The target is a UPF0033 domain-containing protein, with this sequence: MTKYSLDVTGEICPYPLMLTKQKMGTLTTGDQLVVMVDYAKSVEDIPRWAKEEGHSVVAISEVGGTQWEIVLEKV

The binder is an antibody Fv, whose heavy and light variable domains start as: VH: EVKLVESGGGLVQPGGSLKLSCAASGITLGNNQMSWVRQTPEKRLEWVAYIPKYTDITYYPDTVKGRFTISRDNAKNSLYLQMSSLRSEDTAMYYCARPYFNPRSSSPKDVWGAGTTVTVSS VL: DIQMTQSPSSLSASLGGKVTITCKASQDIENYLAWYQHKPGKGPRLLIQYASTLEPDIPSRFTGSGSGRDYSFSISNLEPEDIAIYYCLQHDDELTFGGGTQLEIK

The site combines helical residues, including Tyr15, Met18, Leu19, Gln22 and Lys41, with the Thr9–Pro14 loop, Asp38 and Tyr39. Binder residues carry H: or L: for heavy or light chain, target residues have no prefix, and numbering is sequential along each chain. All structures and binding effects here come from computation, not experiment. Each trial modifies the current lead, initially the starting design, and its substitutions are kept only if it ranks better.

What happens when L:E30D and L:E94D shorten two acidic side chains? L:Glu30 forms a salt bridge with Lys41, and L:Glu94 rests on Met18.

Result: The variant ranks worse. L:Asp30 only grazes Lys41 and L:Asp94 leaves Met18, suggesting that aspartate lacks the reach.

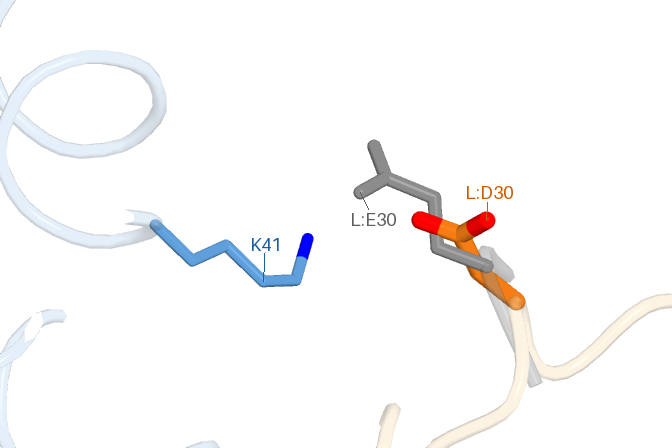
L:E30D beside Lys41, with the old side chain gray, the new one orange and target residues blue. Throughout, dashed lines are the polar contacts of just the one model drawn; some don't hold up in repeat predictions, and the text doesn't count them.

How do H:Y59A, L:Y32N and L:D92T fare? H:Tyr59 lies against Met18 and Gln22. L:Tyr32 contacts Cys13 and Lys41 and hydrogen-bonds to Tyr39, while L:Asp92 pairs with Lys41.

Result: Predicted affinity falls. H:Ala59 keeps only Met18, L:Asn32 keeps only Cys13, and L:Thr92 forms no salt bridge. The smaller replacements probably leave too much surface uncovered.

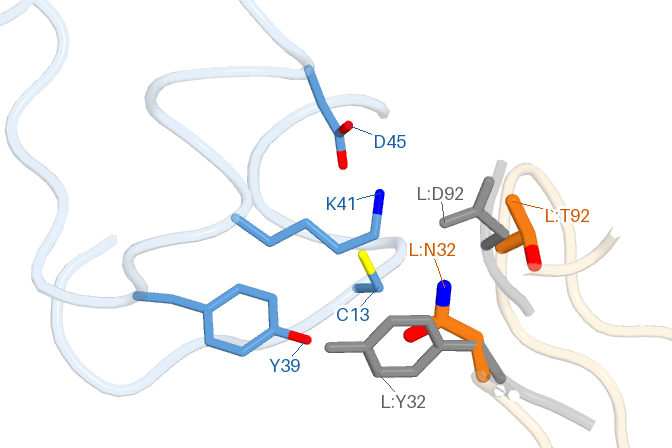
L:Y32N and L:D92T with Cys13, Tyr39, Lys41 and Asp45.

What if the same L:Tyr32 changes through L:Y32Q, together with L:D93G? In CDR-L3, L:Asp93 touches Leu17 and forms a salt bridge with Lys21.

Result: This pair ranks better and becomes the current lead. L:Gln32, longer than asparagine, preserves the tyrosine's contacts, including its hydrogen bond. L:Gly93 gives up Leu17 and Lys21, but the pose shifts, and H:Lys53 and H:Tyr59 bond to the backbones of Thr9 and Met18, respectively. Glycine may allow this resettling, though neither substitution is tested alone.

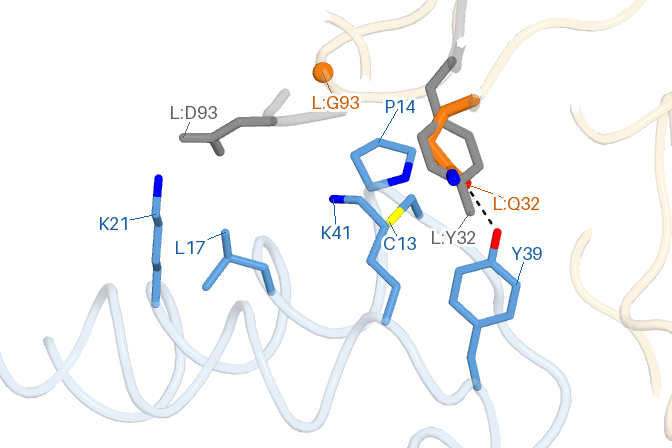
L:Y32Q and L:D93G with Cys13, Leu17, Lys21, Tyr39 and Lys41.

What comes of combining H:Y50S, H:I57P, H:Y100E and L:H91W? H:Tyr50 hydrogen-bonds to Glu11 and, like H:Tyr100, packs against Tyr15. H:Ile57 touches Gln22. H:Tyr100 and L:His91 contact Ile12, and the histidine also bonds to the Cys13 backbone.

Result: The design ranks far worse, with no reliable pose. Removing two aromatic rings from hydrophobic neighbors could be costly, but the cause cannot be isolated.

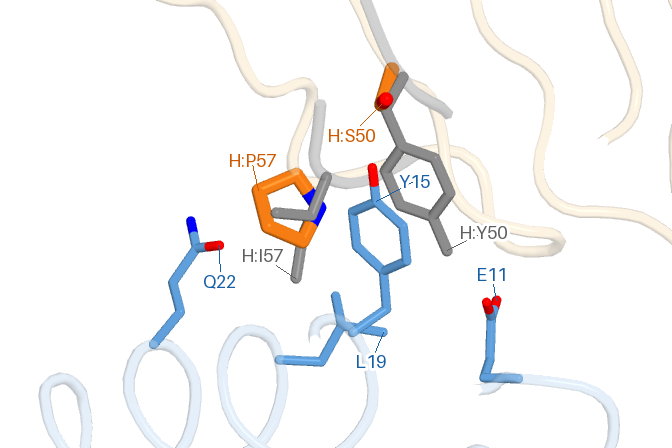
H:I57P and H:Y50S with Glu11, Tyr15, Leu19 and Gln22.

How does the interface respond to H:I57Y, L:E30M and L:D92V? H:Ile57 sits against Gln22. Both light-chain acids pair with Lys41, although they also lie near the like-charged Asp45.

Result: Predicted affinity drops sharply, and the binder cannot be placed with confidence. Leaving Lys41 without either acidic partner is one plausible cause.

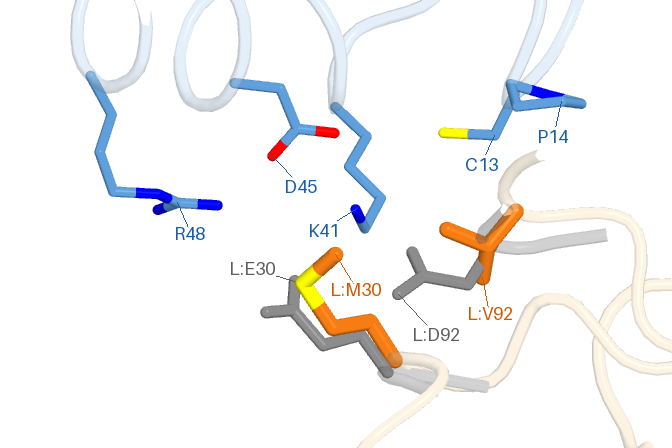
L:E30M and L:D92V with Lys41, Asp45 and Arg48.

What about H:I57E, H:Y59F and H:P108S? Next to the H:Ile57 contact with Gln22, H:Tyr59 packs on Met18 and Leu19 and hydrogen-bonds to Gln22 and the Met18 backbone. H:Pro108 has no steady target contact.

Result: Predicted affinity rises, and all three substitutions carry forward. H:Phe59 loses the hydrogen bonds but covers Tyr15, Met18, Leu19 and Gln22, suggesting that this largely hydrophobic helix face suits a plain ring. H:Glu57 still touches Gln22, and contacts reveal no role for H:Ser108.

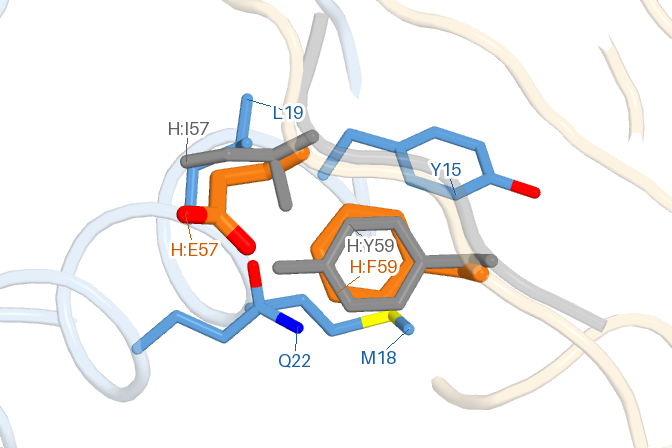
H:Y59F and H:I57E with Tyr15, Met18, Leu19 and Gln22.

What follows when H:Y50F removes a hydroxyl and L:D92R reverses a charge? H:Tyr50 bonds to Glu11 and lies against Tyr15, while L:Asp92 pairs with Lys41.

Result: The variant ranks far worse. H:Phe50 packs on Ile12 and Tyr15 but cannot bond to Glu11. L:Arg92 pairs with Asp45 yet sits near the positive Arg48. The pose shifts, and H:Pro52 and H:Phe59 leave Leu19. Either the missing hydroxyl or charge repulsion could contribute.

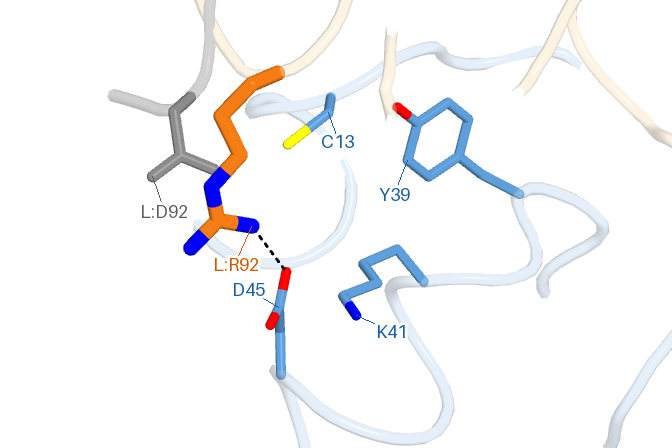
L:D92R with Cys13, Tyr39, Lys41 and Asp45.

Where do H:K53R, H:F101L, H:N102K and L:D92Y take the design? H:Lys53 bonds through its backbone to Glu11, and H:Phe101 just brushes Ile12. H:Asn102 contacts Gly10 and Ile12 and hydrogen-bonds to Asp38. L:Asp92 still pairs with Lys41.

Result: The set ranks better and becomes the current lead. H:Arg53 adds packing on Thr9 and Gly10 and hydrogen bonds to Thr9, while H:Leu101 settles against Ile12. H:Lys102 forms a salt bridge with Asp38, bonds to the Glu11 backbone and touches Tyr39. L:Tyr92 makes little contact, so the closer fit to the loops may outweigh its lost salt bridge.

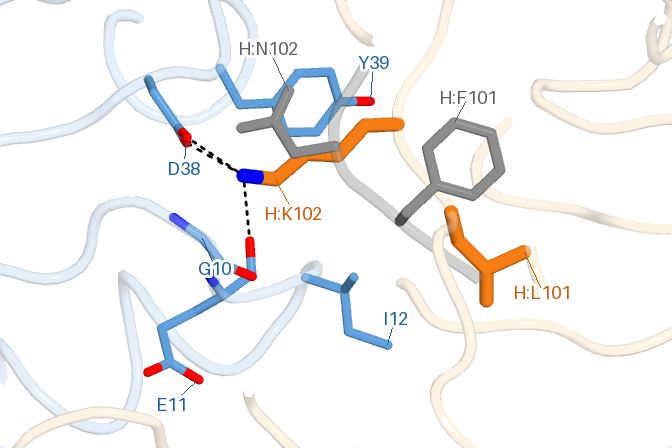
H:N102K and H:F101L with Gly10, Glu11, Ile12, Asp38 and Tyr39.

What is the effect of H:Y50G and H:L101D? Both original residues pack against Ile12, and H:Tyr50 also contacts Tyr15 and bonds to Glu11.

Result: Predicted affinity falls. Both replacements hardly touch the target, and H:Arg53 loses its bonds to Thr9. H:Gln33 gains bonds to Glu11 and the Ile12 backbone, apparently too little to replace the hydrophobic packing.

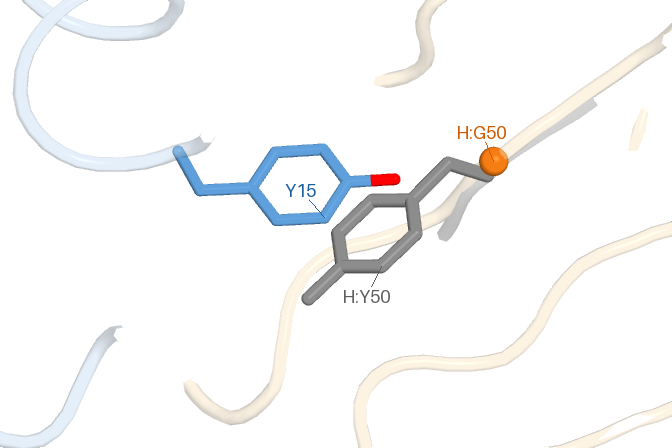
H:Y50G beside Tyr15.

How do H:R53Q and L:G93V compare with the current lead? H:Arg53 engages Thr9, Gly10 and Glu11, whereas L:Gly93 only skims Pro14.

Result: They rank far worse. H:Gln53 retains just the backbone bond to Glu11, and L:Val93 adds no real contact. Losing arginine's hold on the loop is a likely cause, although valine may also constrain CDR-L3.

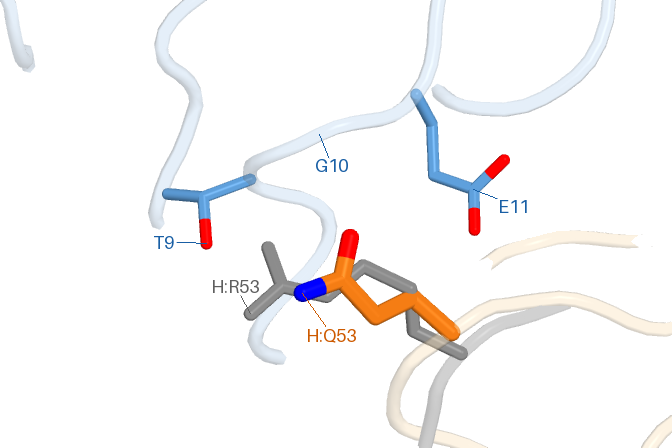
H:R53Q with Thr9, Gly10 and Glu11.

What happens with H:Y50L, H:F59W, L:E30D and L:Y50N? H:Tyr50 spans Glu11, Ile12 and Tyr15, and H:Phe59 covers the helix face. L:Glu30 now pairs with both Lys41 and Arg48, while L:Tyr50 grazes Tyr39.

Result: A large fall in predicted affinity comes with an uncertain pose. Leucine cannot bond to Glu11, tryptophan may crowd the helix, and aspartate may again fall short.

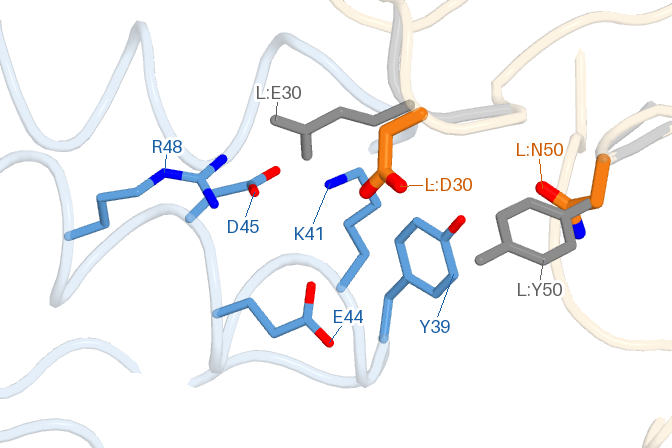
L:E30D and L:Y50N with Tyr39, Lys41, Glu44, Asp45 and Arg48.

How does the pair H:Y50D and L:L95Y do? Both original side chains rest against Tyr15, with H:Tyr50 also reaching Glu11 and Ile12.

Result: It ranks far worse and yields no dependable pose. Aspartate could repel Glu11, and a tyrosine may be too bulky for the leucine's place.

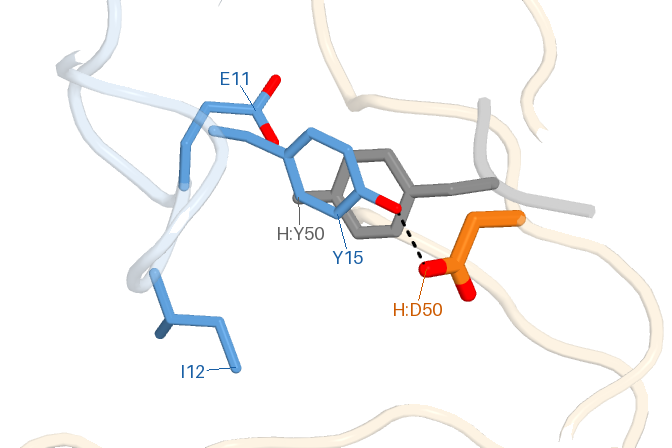
H:Y50D with Glu11, Ile12 and Tyr15.

What if H:Y50S is combined with H:Y54H and L:Y92S? H:Tyr50 holds its position by Glu11, Ile12 and Tyr15, H:Tyr54 rests on Asp7, and L:Tyr92 lightly touches Pro14 and Arg48.

Result: Predicted affinity falls steeply. H:His54 adds a bond to the Asp7 backbone, and L:Ser92 remains peripheral. H:Ser50 bonds to Tyr15 but misses Glu11 and Ile12, suggesting that a hydroxyl on a short side chain cannot substitute for tyrosine.

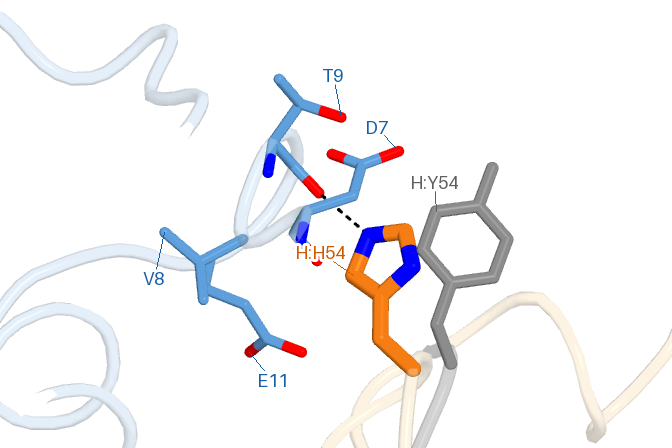
H:Y54H with Asp7, Val8, Thr9 and Glu11.

What do H:E57P, H:F59I and L:G93D change? H:Glu57 and H:Phe59 both contact Leu19 and Gln22, with the ring also covering Tyr15 and Met18. L:Gly93 lies at the edge of Pro14.

Result: The design ranks far worse, although H:Pro57 and H:Ile59 keep the same partners. L:Asp93 only brushes Pro14 and Lys21, without restoring its original salt bridge. Elsewhere, H:Tyr50 loses its packing on Ile12 and H:Arg53 on Thr9. The local contacts do not explain so large a drop.

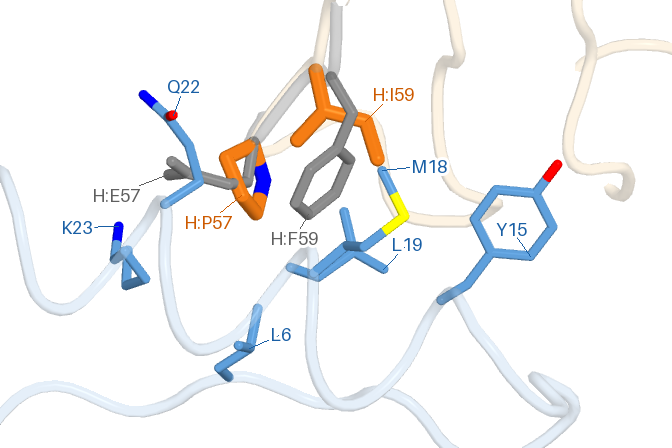
H:F59I and H:E57P with Tyr15, Met18, Leu19 and Gln22.

What is the outcome of H:Q33L, H:Y50W and H:Y54D? H:Gln33 packs against Glu11, H:Tyr50 bonds to it while touching Ile12 and Tyr15, and H:Tyr54 contacts Asp7.

Result: Predicted affinity is much lower, and no trustworthy pose emerges. Tryptophan may not fit the tyrosine's space, leucine offers Glu11 no polar partner, and aspartate may repel Asp7.

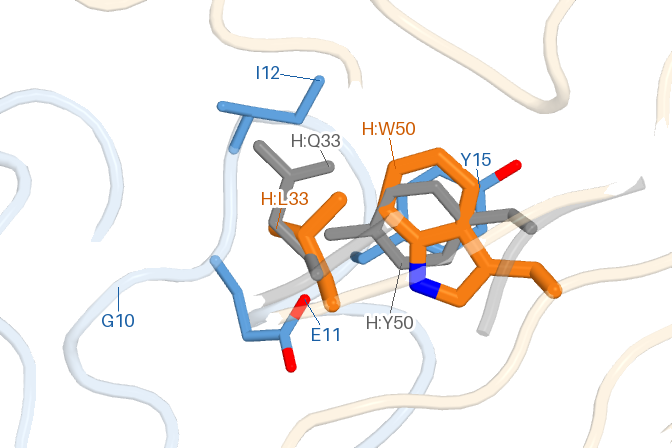
H:Y50W and H:Q33L with Gly10, Glu11, Ile12 and Tyr15.

How do H:Y50K, L:Y50G, L:G93I and L:L95E fare together? H:Tyr50 bonds to Glu11 and packs on Ile12 and Tyr15, and L:Leu95 also touches Tyr15. L:Tyr50 and L:Gly93 merely skim Tyr39 and Pro14, respectively.

Result: The combination ranks far worse, with its placement unresolved. Lysine could in principle pair with Glu11, but putting charges on both chains beside Tyr15 probably spoils the hydrophobic fit.

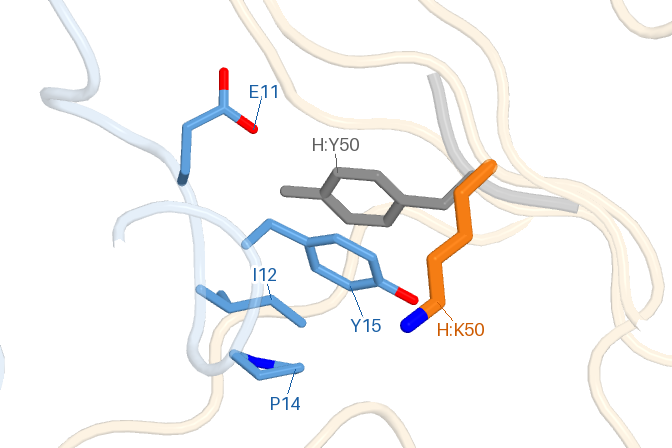
H:Y50K with Glu11, Ile12, Pro14 and Tyr15.

The best design overall comes from the eighth trial and ranks far better than the start, with a confidently predicted interface. It carries H:K53R, H:I57E, H:Y59F, H:F101L, H:N102K, H:P108S, L:Y32Q, L:D92Y and L:D93G.

Its sequences are: VH: EVKLVESGGGLVQPGGSLKLSCAASGITLGNNQMSWVRQTPEKRLEWVAYIPRYTDETFYPDTVKGRFTISRDNAKNSLYLQMSSLRSEDTAMYYCARPYLKPRSSSSKDVWGAGTTVTVSS VL: DIQMTQSPSSLSASLGGKVTITCKASQDIENQLAWYQHKPGKGPRLLIQYASTLEPDIPSRFTGSGSGRDYSFSISNLEPEDIAIYYCLQHYGELTFGGGTQLEIK

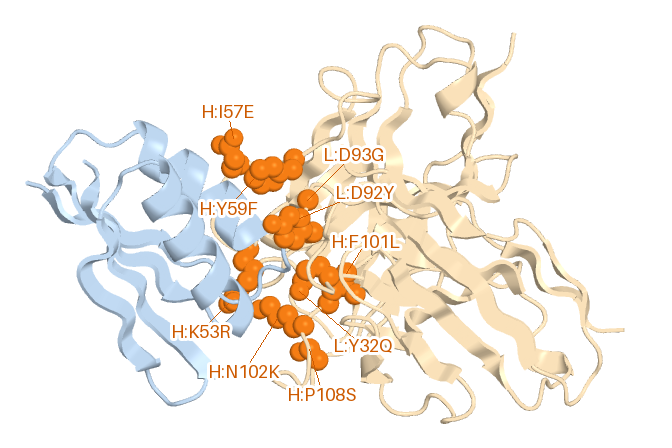
The final complex, with the target pale blue, the binder pale orange and side chains that differ from the start as orange spheres.

Because substitutions come in groups, the advice for individual positions is inferred. The predictions favor hydrophobic cover for Ile12 and the Tyr15–Gln22 helix face, supplied by H:Tyr50, H:Phe59, H:Leu101 and L:Leu95. Tyrosine at H:50 combines that packing with a bond to Glu11, and every variant replacing it ranks worse.

Around this core, the predictions favor long polar side chains: H:Arg53 at Thr9, H:Lys102 at Asp38, L:Gln32 at Tyr39, and L:Glu30 at Lys41 and Arg48. L:His91 bonds to the Cys13 backbone, glycine appears to suit L:93, and the original salt bridges from L:92 and L:93 can be given up. The predictions argue against shortening the polar contacts, stripping aromatic rings from H:50 or H:59, and placing charges against Ile12 or Tyr15.